Side-chain swaps in a nanobody against an M15 peptidase

The target was an M15 peptidase from unclassified Microviridae.

Target sequence: MEFFRYSEFQCKCGCGMLPQPFVMDNLDHIRRALRVPLVIHSGARCARHNARVGGALLSQHVKGRAVDIRWPEGHQSALLGLLQRNGVRGIGIYPTFVHADWREGPSAFWVRPEGART

Starting nanobody, numbered sequentially along the chain: QVQLVETGGGLVQTGGSLRLSCKASGRTSNILAMGWFRQAPGKERDFVAKIYIIVSITTYADSVKGRFTISRDNASNMVYLLMNNLKPEDTAVYYCAAQSFNRLSSDKEEGYEYWGQGTQVTVSS

All structures and changes in binding were computed predictions, and none was confirmed by measurement.

The first design was I57V+F101Y. In the nanobody, I57 of CDR2 lay against target F109, and F101 of CDR3 against target W71, Q76, S77 and L80. The pair was predicted to strengthen binding, and this design became the reference, the one on which further swaps were made. Both residues kept their partners, Y101 added a hydrogen bond to target S77, and nanobody L104 reached target V111. Adding a polar group while keeping the ring may have helped, though neither swap was tested alone.

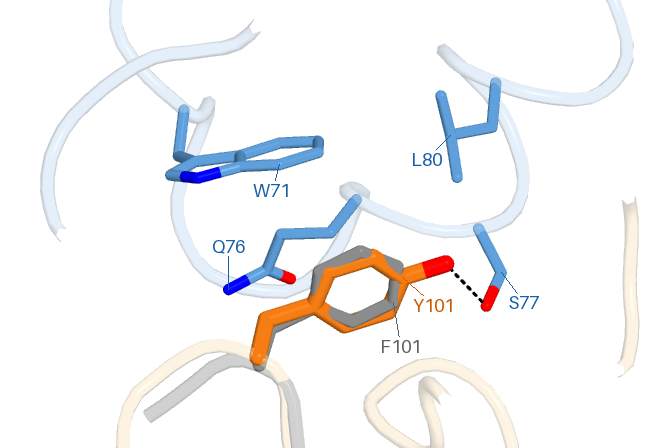
F101Y beside target W71, Q76, S77 and L80, with the old side chain gray, the new one orange and the target residues blue. The close-ups each come from a single predicted structure, whose polar contacts are dashed; only those that persist from model to model count as bonds in the text.

Next came T28N+Y52R+S105D. T28 in CDR1 had no stable partner, Y52 in CDR2 rested on target F109 and V111, and S105 in CDR3 grazed target P113. Predicted affinity fell sharply. The nanobody could not be placed reliably, perhaps because a charged arginine suited the hydrophobic patch under Y52 poorly.

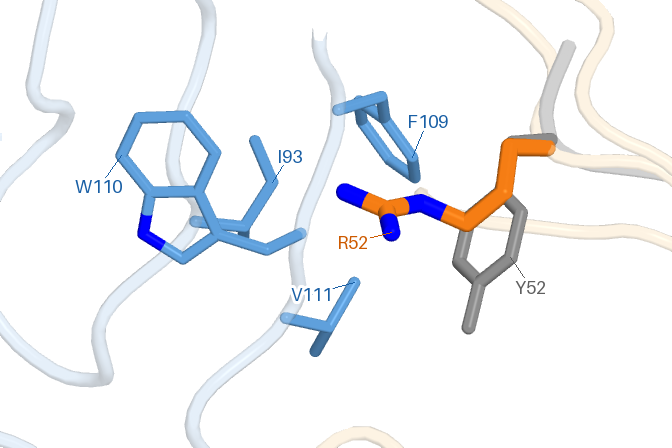
Y52R laid onto the reference pose, near target F109 and V111.

Y52S+I54A changed the same tyrosine along with its CDR2 neighbor I54, which leaned on S77 and L80 in a target helix. This was expected to be a much weaker binder, and no dependable pose emerged. Shortening both side chains probably removed too much packing surface.

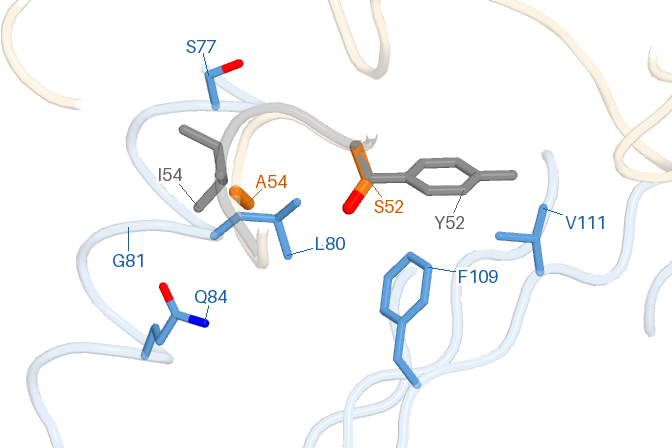
Y52S and I54A laid onto the reference pose, near target S77, L80, F109 and V111.

S29M+I54V+Y101I involved all three loops. S29 in CDR1 bonded through its backbone to target S77, while I54 and Y101 both touched target S77 and L80. The swaps were predicted to destabilize the complex severely. M29 and V54 preserved the old contacts, but I101 held only target W71, and nanobody L104 lost target P113. The likeliest cause was that a short, branched isoleucine could not span the space the ring had filled.

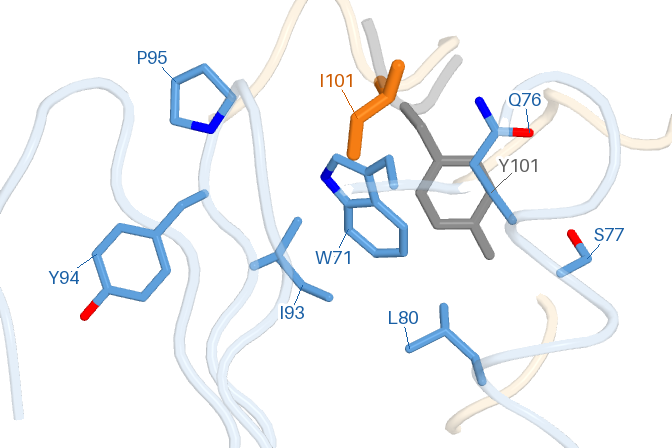
Y101I among target W71, Q76, S77 and L80.

In I31Y+Y101T+S105F, swaps at Y101 and the peripheral S105 were joined by one at I31, a CDR1 residue whose backbone bonded to target S77. The combination was expected to reduce affinity greatly. No trustworthy arrangement was found, so loss of the ring at 101 was only one possible explanation, alongside the added bulk at 31 and 105.

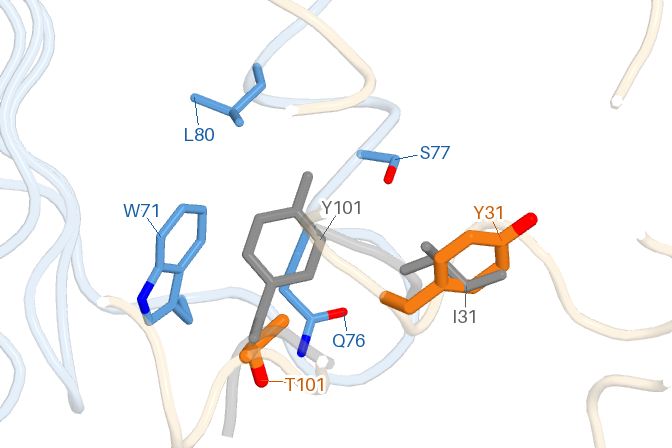
Y101T and I31Y laid onto the reference pose, near target W71, Q76, S77 and L80.

I31V+Y52L revisited I31, beside target S77, and Y52, on target F109 and V111. Binding was predicted to weaken markedly, and the pose was uncertain. Since valine retained the backbone groups that I31 had used, suspicion fell on position 52, where hydrophobicity without an aromatic ring may not have been enough.

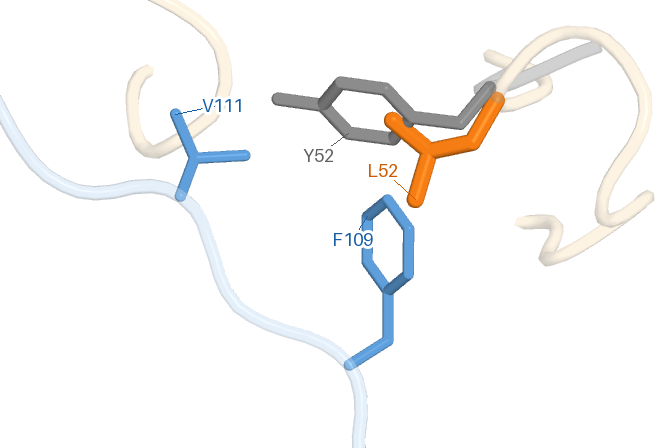
Y52L beside target F109 and V111.

S29G+V55F altered S29, with its backbone bond to target S77, and V55 in CDR2, which touched only target F109. Predicted affinity rose, and this design became the reference. F55 spread across target Q84, R89, I91, S107 and F109 and made a backbone hydrogen bond to Q84, while G29 bonded to the backbones of target Q76 and S77. The ring plausibly filled unused surface, and glycine may have let CDR1 fit the helix more closely.

The pose also shifted. Nanobody L32 left target I93 and gained Q76, S77 and L80, nanobody Y52 lost target V111, and nanobody I54 lost target S77. Nanobody Y101 now touched only target W71 and Q76.

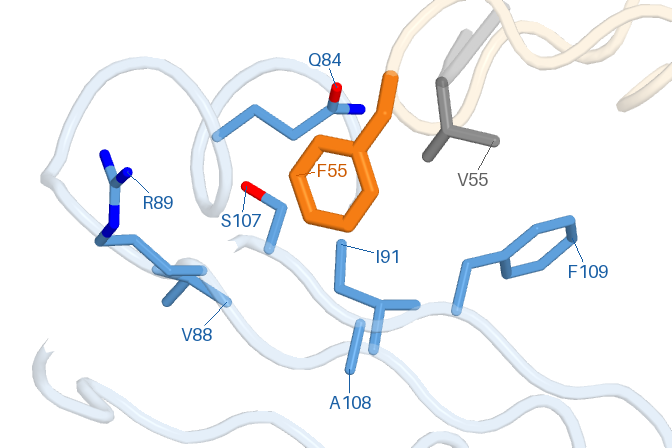
V55F among target Q84, R89, I91, S107 and F109.

G29D+I31N+Y101L replaced the glycine bonded to the target helix, the isoleucine now just brushing target S77, and the tyrosine on target W71 and Q76. A far weaker binder was expected. D29 touched target G74 and kept a backbone bond with S77 but lost the one with Q76. N31 found no lasting partner, and L101 kept only target W71. A looser fit of CDR1 against the helix may have been responsible.

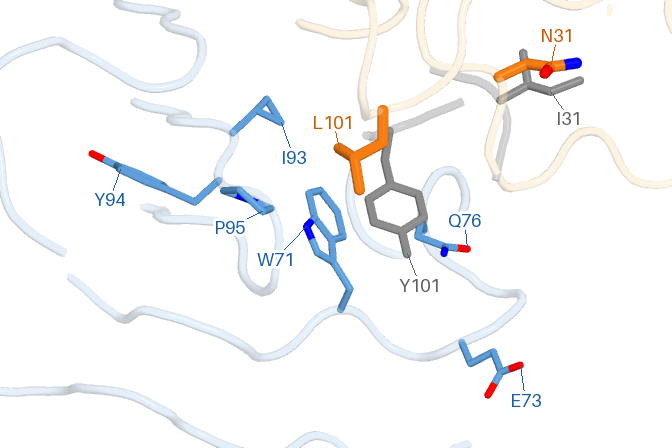
Y101L and I31N near target W71, E73 and Q76.

F55R+S105W exchanged the broadly packed F55 and the S105 that now skimmed target V111. This was predicted to destabilize the complex greatly, leaving no reliable pose. Arginine may have been repelled by target R89 and poorly matched to I91 and F109, although the bulky tryptophan could also have interfered.

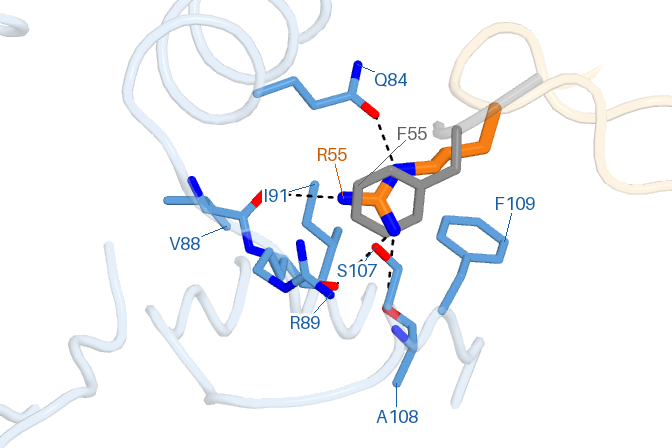
F55R near target Q84, R89, I91 and F109.

L32S+Y101M changed two residues that shared target W71 and Q76, with L32 of CDR1 also covering target S77 and L80. Predicted affinity dropped steeply. The binding geometry was unresolved, but a small polar serine would probably have left much of that helix face uncovered.

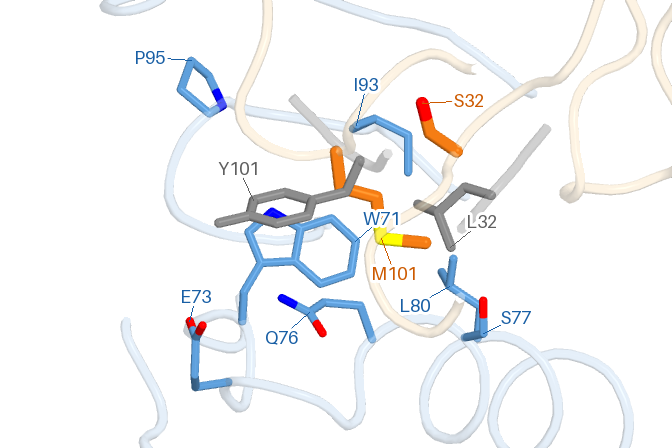
Y101M and L32S near target W71, Q76, S77 and L80.

Y101L+S105D again replaced the tyrosine on target W71 and Q76, together with the serine at the edge of target V111. Predicted affinity was essentially unchanged, and the reference was kept. L101 touched only target W71, while D105 settled against target V111. Leucine thus seemed tolerable in this pose, which pointed to the CDR1 swaps as the trouble in G29D+I31N+Y101L, unless D105 was compensating here.

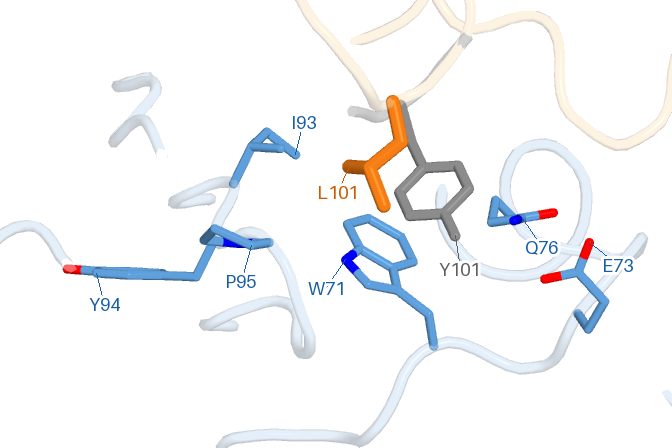
Y101L near target W71, Q76 and I93.

Y52R+F55L+Y101W swapped three aromatics: Y52 and F55, both on target F109, and Y101, on target W71 and Q76. The set was predicted to weaken binding drastically. Without a credible pose the cause stayed open, though removing both rings from around target F109 was a reasonable suspect.

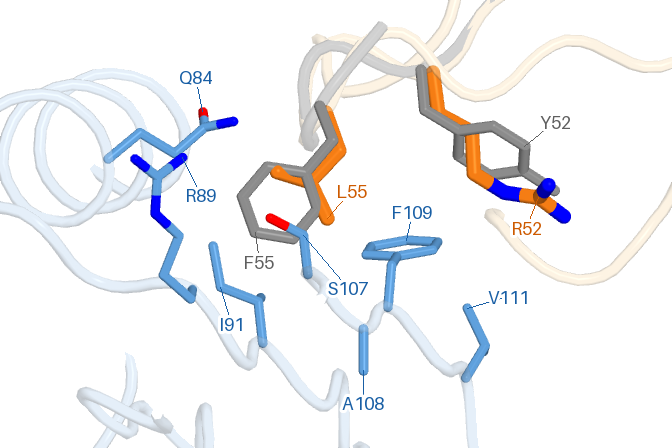
F55L and Y52R near target R89, I91, F109 and V111.

Y101F+L104I stayed within CDR3, where Y101 met target W71 and Q76, and L104 lay on target I93 and V111. The design was expected to reduce affinity substantially. F101 gained target L80 and I93, but I104 lost target V111, which nanobody Y52 picked up. Nanobody L32 traded target Q76, S77 and L80 for I93. These conservative swaps apparently rearranged the packing at the expense of CDR1's hold on the helix.

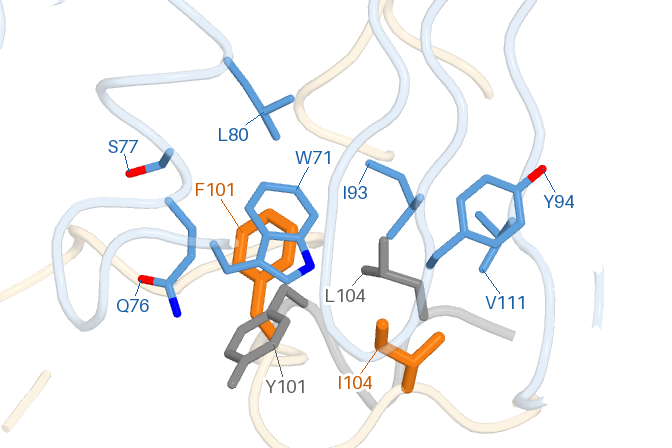
Y101F and L104I among target W71, Q76, L80, I93 and V111.

F55Y+Y101H put more polar rings in place of F55, around target I91 and F109, and Y101, beside target W71 and Q76. Predicted affinity fell a long way. Y55 kept the old contacts and added hydrogen bonds to the backbone of target V88 and R89. H101 lost target Q76 but touched P95 and bonded to its backbone. The contacts did not readily explain the fall, although burying polar groups can cost more than their hydrogen bonds repay.

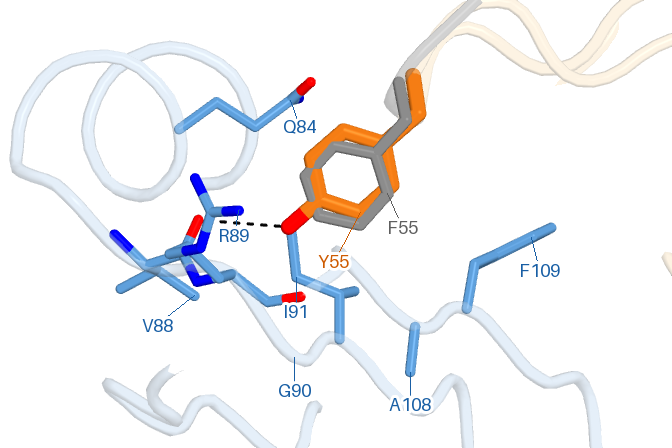
F55Y among target Q84, V88, R89, I91 and F109.

I53F+I54A+S56G reworked CDR2. I53 lay on target S77 and L80, with a backbone bond to Q84. I54 touched target L80, I91 and F109, and S56 had no consistent partner. The swaps were predicted to stabilize the complex and were carried into the reference. F53 kept only its bond to target Q84, A54 retained target I91 and F109, and G56 remained free. Nothing in these reduced contacts accounted for the gain, but the loop may have sat with less strain.

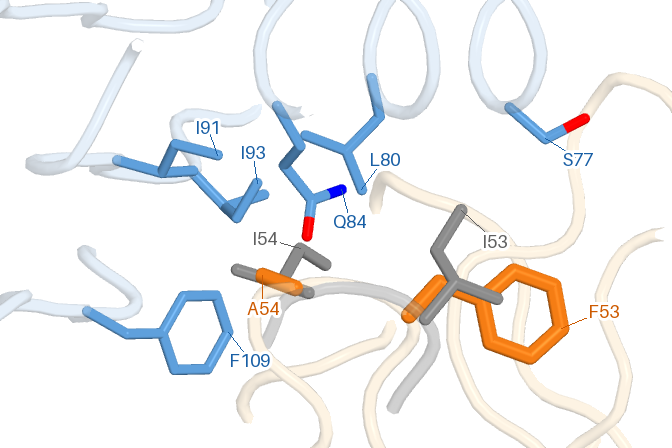
I54A and I53F near target L80, Q84, I91 and F109.

A54G+L104F+S105H changed A54, on target I91 and F109, L104, on target I93 and V111, and the lightly engaged S105. It was expected to bind far more weakly, and its position on the target could not be settled. Glycine may have loosened CDR2, or the larger rings may have crowded CDR3.

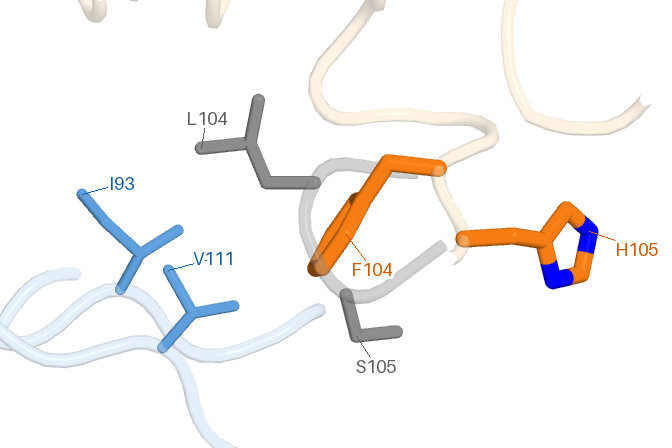
L104F and S105H laid onto the reference pose, near target I93 and V111.

The best design overall carried S29G+I53F+I54A+V55F+S56G+I57V+F101Y. Its interface was modelled with confidence, and it was expected to be a much stronger binder than the starting nanobody.

Final sequence: QVQLVETGGGLVQTGGSLRLSCKASGRTGNILAMGWFRQAPGKERDFVAKIYFAFGVTTYADSVKGRFTISRDNASNMVYLLMNNLKPEDTAVYYCAAQSYNRLSSDKEEGYEYWGQGTQVTVSS

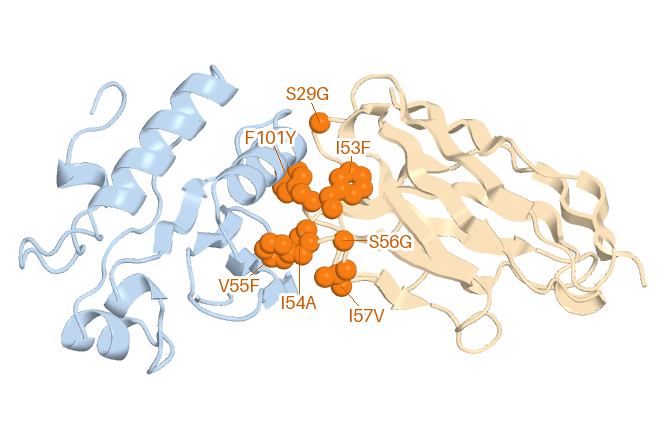
The whole final complex, with the target pale blue, the nanobody pale orange and the side chains that differ from the start as orange spheres.

The predictions favored a largely hydrophobic interface secured by backbone hydrogen bonds. Against the target helix at Q76, S77 and L80, that meant glycine at nanobody position 29 and leucine at 32. Around target I91 and F109, it meant aromatic Y52 and F55 in the nanobody, supported by small nonpolar residues at 54 and 57, with the backbones of 53 and 55 bonding to target Q84. In CDR3, the favored residues were L104 on target I93 and V111, and Y101 on target W71 and Q76, although leucine at 101 was tolerated alongside D105.

The predictions disfavored designs that replaced nanobody I31, Y52 or L104, made 32 or 55 more polar, charged 29, or put a ring at 105. Extra hydrogen bonds did not guarantee higher predicted affinity. Because every design combined several swaps, each of these single-position preferences remained an inference.